Swapping residues in a minibinder for a DUF4274 protein

The target is a DUF4274 domain-containing protein from Bacteroidota.

Target sequence: MKFVSEKDIDATIEALENYSDEQYEQQMEAFAEAQPVIFAWLFSEEFELLTEDERGYLQYLALIAWKSNEKVNGPVGAVSEDEIGEAEEKNYAMLEATTAKKFRDRLNPFFEETSQEDLLAFAEDAVLESEDDPDAIVSKEGREPIFIAIKTLIDVLTGVRVIECLGV

Starting binder, the first parent sequence: YLEFMLKLFIKLMAAQRQRIVDAEAQGGAEGEAIKKEAERLLALQQKAYDNVLPWYLEQLARENNQ

The predicted pose of the binder on its target:
């Protein structure tokens, strides 16, 4: 899998920002058709404790990550339910193993192991944007589940699950 | 947005129901494997639809009264 750079991610965001509502919905439909298990998982009861705005933001972030990876690496095979569960379990275990006090510092092990540092930084920035902004979408309680979800998505989409498994 | 997502899951589930019908007509080991795959995905999509529906109904209630 090729590295997905910050420039690739920024290009995806810019493209989505120029889309009409109908064009955005077409991208979500394309996502659901390419990755039907991932798409169903994003709407699962696992995320029911997020606010309505947080759920929409999670879905937006997932679309960016998926679309950026497809642009760089081309279409990837449909990801299975077992692959998602396995990656998610490993990511939560990694997060729980840290003793850091601040949420940002708890993410350091993920950055030490990842081969997709820019995608991971995108996820980190998305959940931490709120520290100084009272209008921020992501609450303190939403940071962990949203970050872990996007990290899990990156793992299963980039096809580096084998590499990341070996690195954990 | 949530209404679009409900319609999308309905469309996705309909596609899987058609795959099941086609797999049953094809038969054999290959048809049975396709059918099993379609049934798994249909179940996941049904669960997702069931989760989104109350979110949509809550949104409608707020829009109609708030």
């Amino acid at each position: 899998m090729k590295f997905v750079s910050e420039k690739d991610i920024d290009a995806t965001i810019e493209a989505l920002e120029n889309y009409s509502d109908e064009q955005y919905e077409q991208q979500m439909e394309a996502f659901a058709e390419a990755q039907p298990v991932i798409f169903a998982w994003l709407f699962s009861e696992e995320f029911e404790l997020l606010t309505e705005d947080e759920r929409g933001y999670l879905q937006y972030l997932a679309l960016i990550a998926w679309k950026s990876n497809e642009k760089v690496n081309g279409p990837v095979g449909a990801v299975s339910e077992d692959e998602i569960g396995e990656a998610e379990e490993k990511n939560y275990a990694m997060l729980e193993a840290t003793t850091a006090k601040k949420f940002r510092d708890r993410l350091n092990p993920f950055f030490e192991e990842t081969s997709q540092e820019d995608l991971l930084a995108f996820a980190e920035d998305a959940v931490l944007e709120s520290e100084d902004d009272p209008d921020a979408i992501v609450s303190k309680e939403g940071r962990e589940p949203i970050f872990i979800a996007i990290k899990t998505l990156i793992d299963v989409l980039t096809g580096v699950r084998v590499i990341e498994c070996l690195g954990v | 947005y949530l209404e679009f997502m409900l319609k999308l899951f309905i469309k996705l589930m309909a596609a899987q129901r058609q795959r099941i019908v086609d797999a049953e007509a094809q038969g054999g080991a290959e048809g049975e494997a396709i059918k099993k795959e379609a049934e798994r995905l249909l179940a996941l999509q049904q669960k997702a639809y069931d989760n989104v529906l109350p979110w949509y109904l809550e949104q409608l209630a707020r829009e109609n009264n708030q």

All structures and binding changes here are computed predictions, not laboratory measurements.

1. Does A48M + N51I hurt binding? In the binder's second helix, A48 rests on target A40, while N51 hydrogen-bonds to the target's F43 backbone and touches S44 and E45. Result: Yes, predicted binding suffers greatly. No reliable bound arrangement emerges. Crowding by methionine or loss of asparagine's hydrogen bond could be responsible.

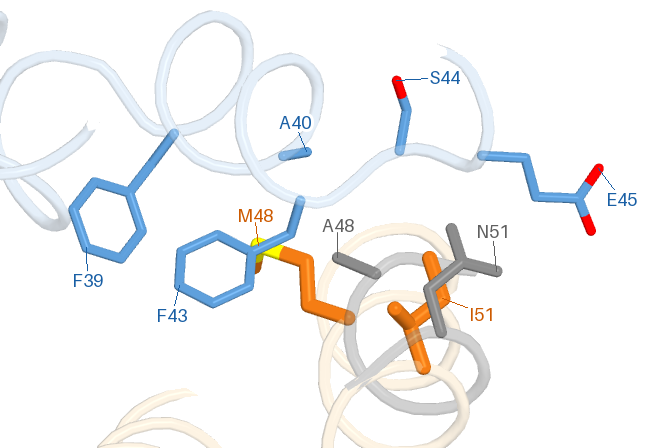
A48M + N51I near target A40, F43, S44 and E45, with old side chains gray, new ones orange and target residues blue. Only one of the repeated predictions is pictured each time, with dashes for its possible hydrogen bonds; the text counts only contacts that most of the models share.

2. Does binding go down after F4R? F4, in the binder's first helix, lies against target E25. Result: No, predicted binding stays about level. Arginine keeps that contact and adds a salt bridge to target E29, perhaps too exposed to water to help. The parent sequence keeps F4.

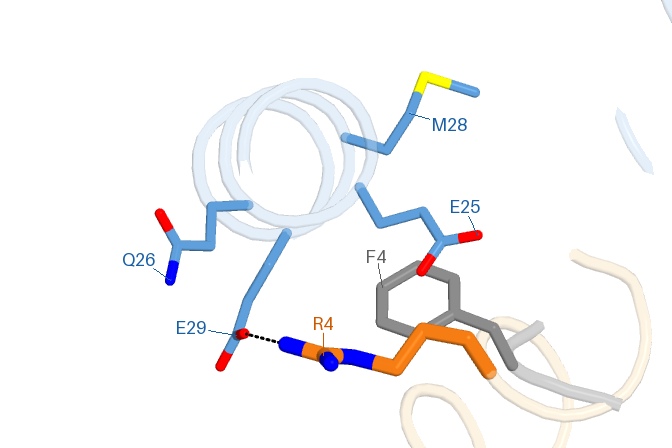
F4R beside target E25, M28 and E29.

3. Is A48V, at the binder alanine touching target A40, deleterious? Result: Yes, it is predicted to be deleterious. The binder can no longer be placed with confidence, suggesting that even valine is too bulky here.

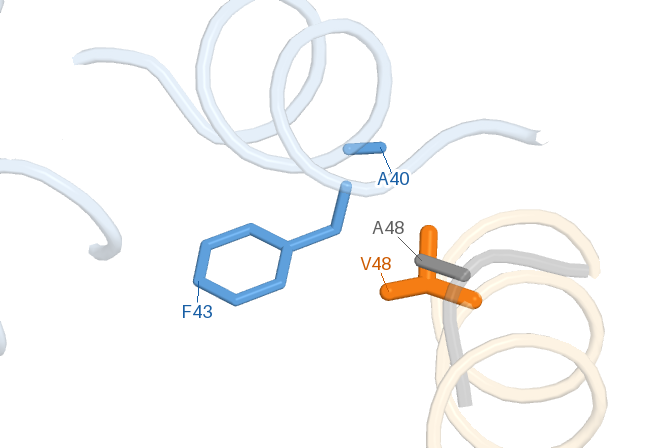
A48V beside target A40 and F43.

4. What happens with L8K + N51H + W55E? Binder L8 contacts target E29, A32 and F39, binder N51 bonds to the target backbone, and binder W55 lies on target F43 and R55. Result: Modelled binding gets much weaker. The complex is uncertain. Placing charges against the target's aromatic rings may be costly, but no swap can be singled out.

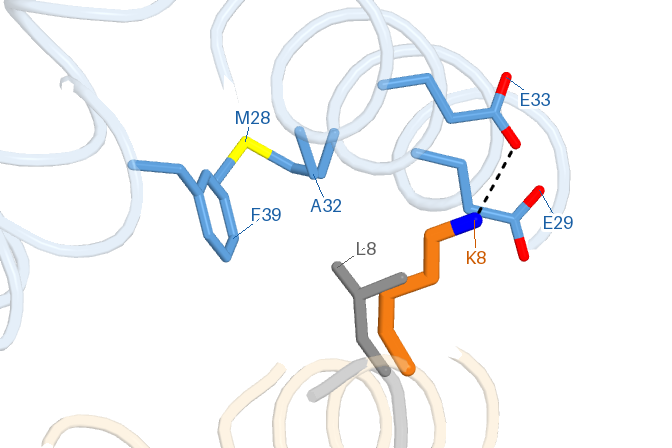
L8K among target E29, A32 and F39.

5. Can Y1Q + L8Y + L41I be regarded as beneficial? At the binder's tip, Y1 touches target Y24 and hydrogen-bonds to target Q59. Binder L8 meets target E29, A32 and F39, and binder L41 covers target P36 and V37. Result: No, it is predicted to be detrimental. Glutamine only grazes target E25, tyrosine bonds to target E29 but leaves A32 and F39, and isoleucine keeps only target V37. Reduced nonpolar packing is a likely cause.

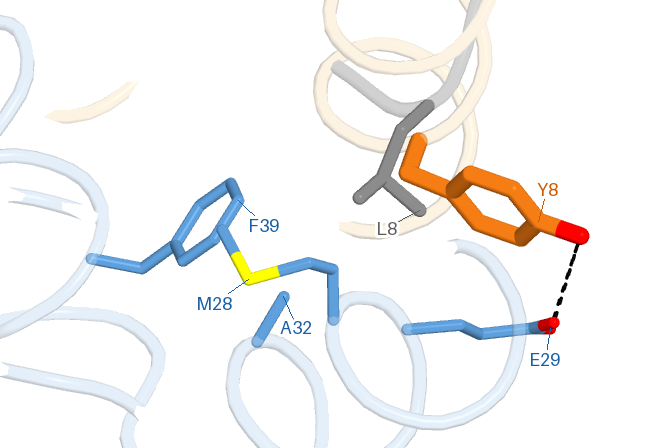
L8Y near target E29, A32 and F39.

6. Would M5P + L12V disrupt binding? In the first helix, binder M5 nestles against target M28, F39 and F43, while binder L12 brushes target A32 and E33. Result: Yes, predicted binding is severely disrupted. No convincing complex forms, plausibly because proline, lacking a backbone NH, disturbs the helix.

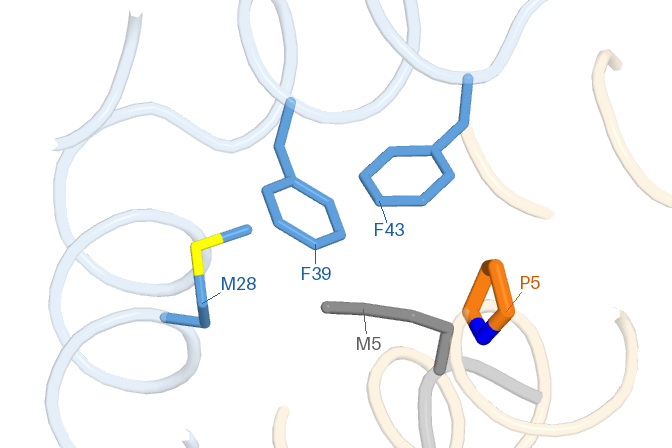
M5P near target M28, F39 and F43.

7. Does W55L hurt binding, given that this second-helix tryptophan leans on target F43 and R55? Result: No, the prediction is essentially neutral. Leucine only skims target R55, so the large ring seems dispensable. The parent sequence still keeps W55.

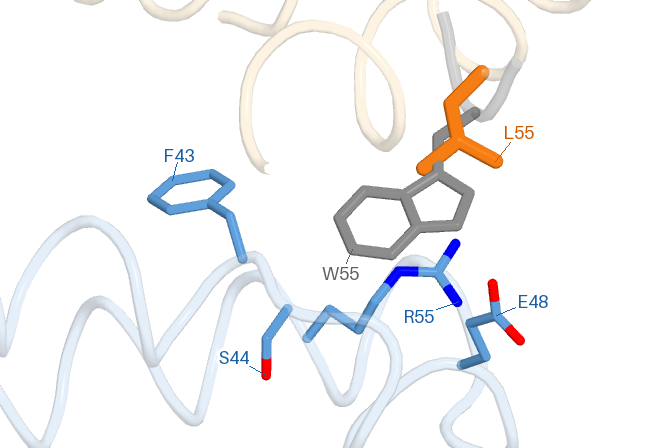
W55L near target F43 and R55.

8. Does binding drop after R62E, which replaces the binder arginine paired with target E52? Result: No, it is expected to stay roughly level. Glutamate finds no lasting partner, suggesting that this peripheral salt bridge contributes little. The swap is not kept.

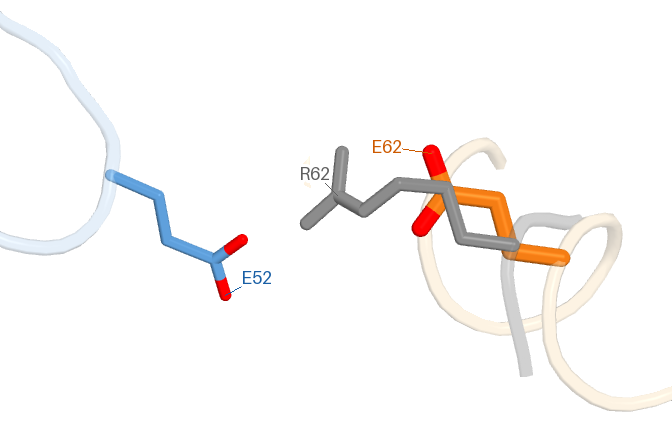
R62E near target E52.

9. Is L2N + L41V deleterious? Binder L2 hardly reaches target E52, and binder L41, in the second helix, covers target P36 and V37. Result: No, it is predicted to be advantageous, and both swaps enter the parent sequence. Asparagine stays marginal and valine touches target P36. Binder F4 gains target M28, while binder N51 loses target E45. A smaller residue at 41 may let the helices settle differently, though its effect is not isolated.

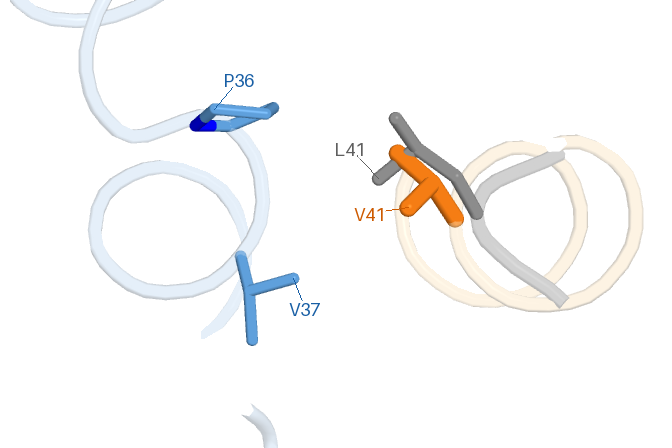
L41V beside target P36 and V37.

10. What happens if we go with M5I + A43E? Binder M5 touches target M28, F39 and F43, whereas binder A43 has no stable target contact. Result: Predicted binding improves, and both swaps carry forward. Isoleucine keeps only target F43, and glutamate stays free of the target. Binder A48 now reaches target F43, and binder N51 bonds to the target's S44 backbone and regains E45. The second helix may sit more snugly, through either swap.

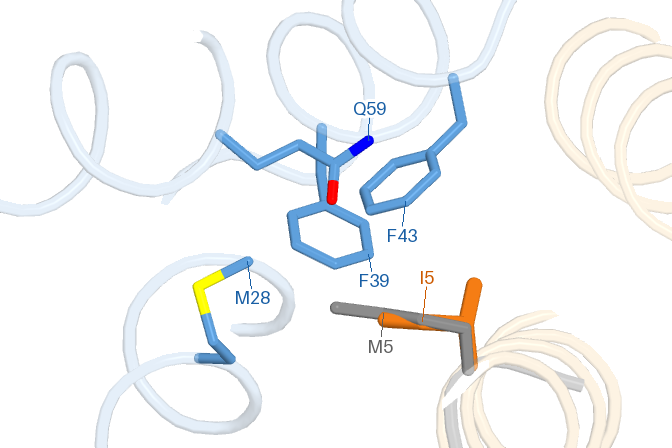
M5I near target M28, F39 and F43.

11. Is P54G beneficial, although this second-helix proline makes no lasting contact with the target? Result: Yes, a benefit is predicted, and it joins the parent sequence. Glycine makes no such contact either, but neighboring binder W55 picks up target F43. Removing proline may relieve strain in the helix.

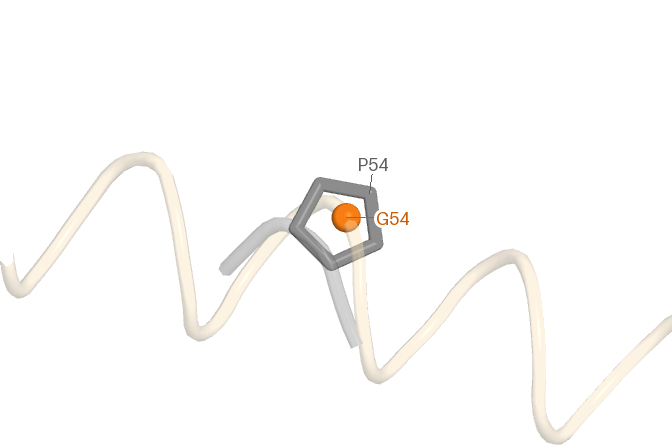
P54G, with no target residue close enough to draw.

12. Would Q16I + A25E + L44I disrupt binding? Binder Q16 and A25 lie off the interface, while binder L44 touches target V37 and E81. Result: Yes, modelled binding is impaired. The first two positions remain out of contact, and isoleucine keeps only target E81. Binder A48 also loses target F43. These losses may outweigh a new hydrogen bond from binder Q45 to the target's P36 backbone.

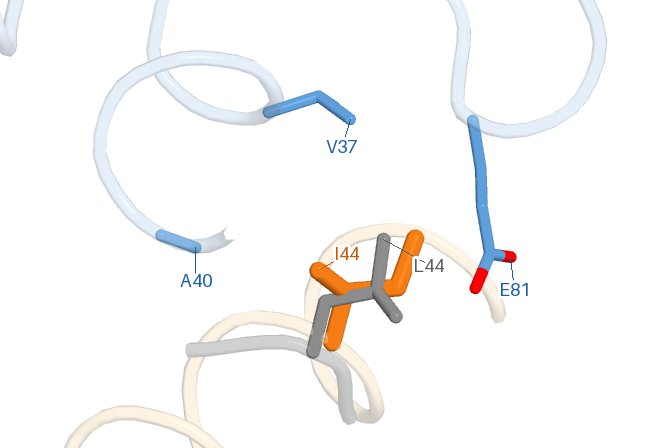
L44I near target V37, A40 and E81.

13. Does N2L + E37D + Q59R hurt binding? Binder N2 and E37 have no steady target partners, and binder Q59 just grazes target E52. Result: No, it is predicted to help, and all three carry forward, restoring the original L2. Only the arginine engages the target, forming a salt bridge with E52. That charge pairing is a plausible cause, though untested alone.

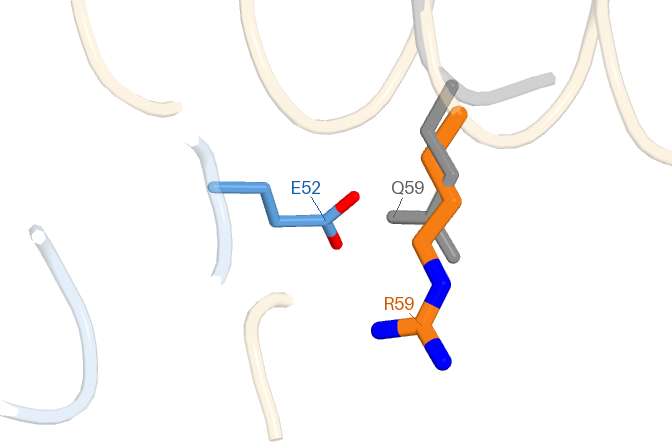
Q59R near target E52.

14. Does binding go down with V41F, where the binder's valine now rests on target V37? Result: Yes, predicted binding falls sharply. Phenylalanine touches both target P36 and V37, so the contacts alone do not explain the loss. Its bulk may hinder seating of the helix.

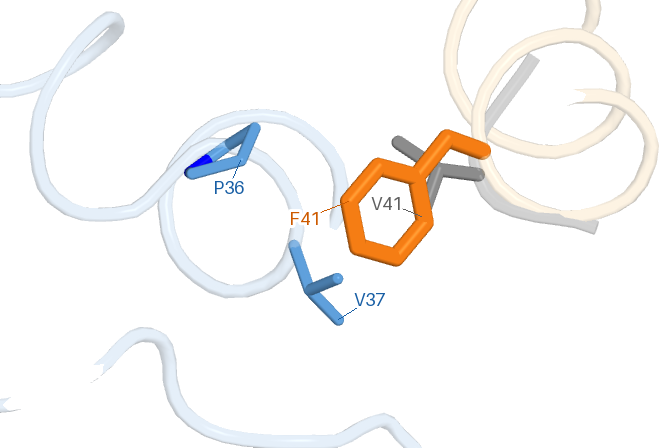
V41F beside target P36 and V37.

15. Is F4L + L8Y deleterious? Binder F4 lies on target E25 and M28, and binder L8 on target E29, A32 and F39. Result: Yes, strongly so in the prediction. The new leucine loses target M28. Tyrosine bonds to the target's E25 backbone and touches M28, E29 and F39, but again leaves A32. Its long, polar-tipped side chain may fit poorly, though F4L could share the blame.

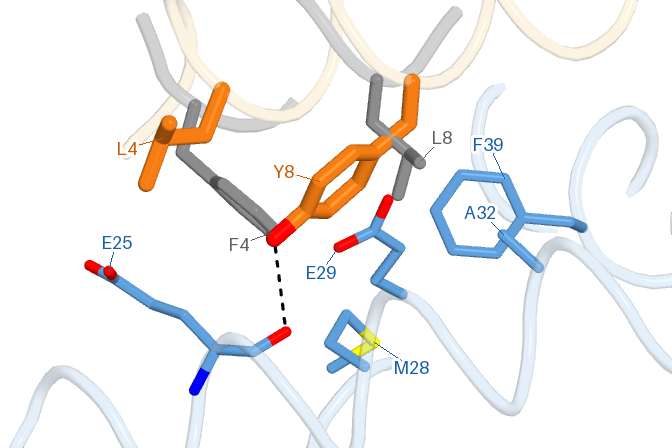
F4L + L8Y near target E25, M28, E29, A32 and F39.

16. What does L12M + A48P + V52A do to binding? Binder L12 contacts target A32 and E33, binder A48 meets target A40 and F43, and binder V52 also meets that F43. Result: Predicted binding gets far weaker. Methionine reaches target A32, P36 and F39, and proline retains both contacts, but alanine scarcely touches target F43. Binder N51 loses its hold on target S44 and E45. Helix distortion by proline and thinner packing are both plausible causes.

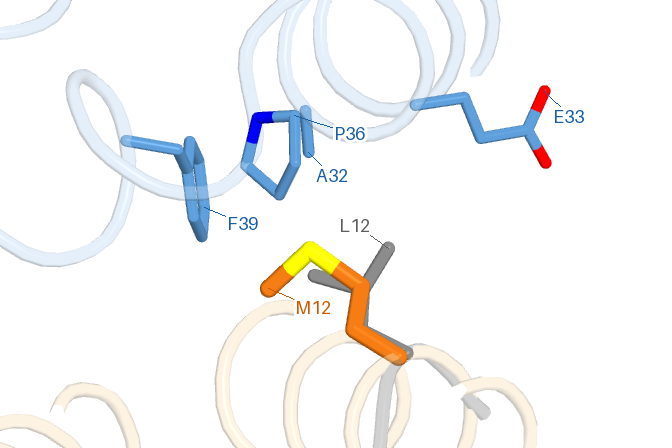
L12M near target A32, E33, P36 and F39.

17. Can F9V + V41W be considered beneficial? Binder F9 sits against target F39, A40 and F43, and binder V41 against target V37. Result: No, it is predicted to be highly detrimental. The new valine only brushes target F39, while tryptophan spreads over target P36, V37 and A78. Lost aromatic packing and excess bulk at 41 may both contribute.

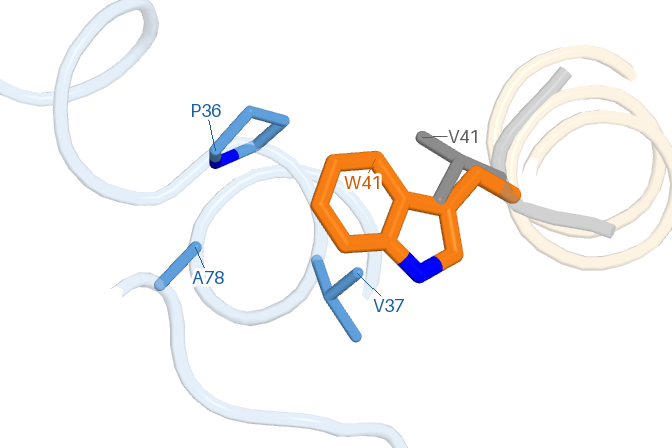
V41W near target P36, V37 and A78.

18. Would Y1R disrupt binding, given that the binder's terminal tyrosine hydrogen-bonds to target Q59? Result: No, it enhances predicted binding and is kept. Arginine holds no steady contact, and binder L44 loses target V37, so the contacts do not explain the gain. Longer-range attraction to this acidic target is one possibility.

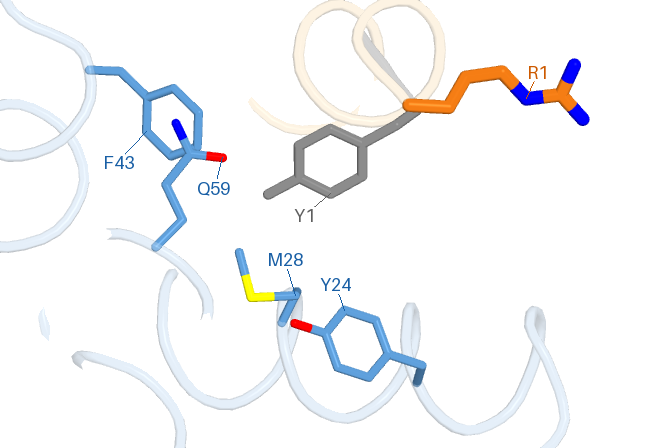
Y1R with target Y24, M28, F43 and Q59.

Variant 18 is the best design overall, with a confidently modelled interface and far better predicted binding than the start. It carries Y1R + M5I + E37D + L41V + A43E + P54G + Q59R.

Final sequence: RLEFILKLFIKLMAAQRQRIVDAEAQGGAEGEAIKKDAERVLELQQKAYDNVLGWYLERLARENNQ

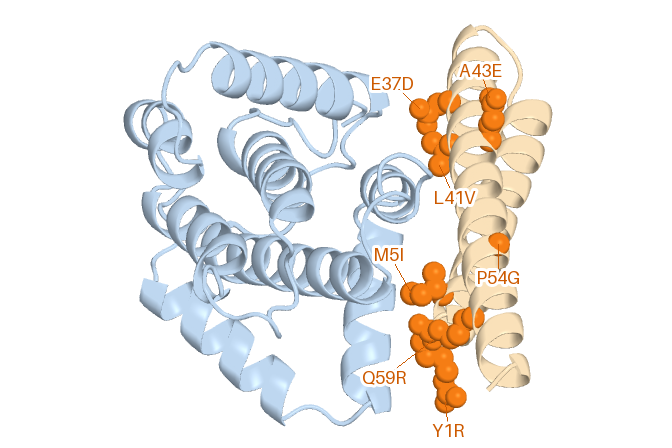
The final complex, with the target pale blue, the binder pale orange and side chains that differ from the start as orange spheres.

The predictions favor a nonpolar binder face over target A32, F39, A40 and F43. Binder I5, L8, F9, L12, A48 and V52 supply it, with F4 alongside on target E25 and M28. The clearest preferences are for small side chains: alanine over valine at binder position 48, and valine over phenylalanine at 41. Evidence from combined swaps also points to leucine at 8, an aromatic ring at 9, valine at 52 and an asparagine at 51 that bonds to the target backbone.

Around this face, the favored design sets positive charges against target glutamates: binder K11 with E29 and E33, binder R40 with E81, and binder R59 and R62 with E52. An individual salt bridge need not improve predicted binding, as F4R and R62E show, and binder position 55 tolerates leucine. The predictions argue against bulk at 41 or 48 and proline within the helices, and more tentatively against lysine or tyrosine at 8.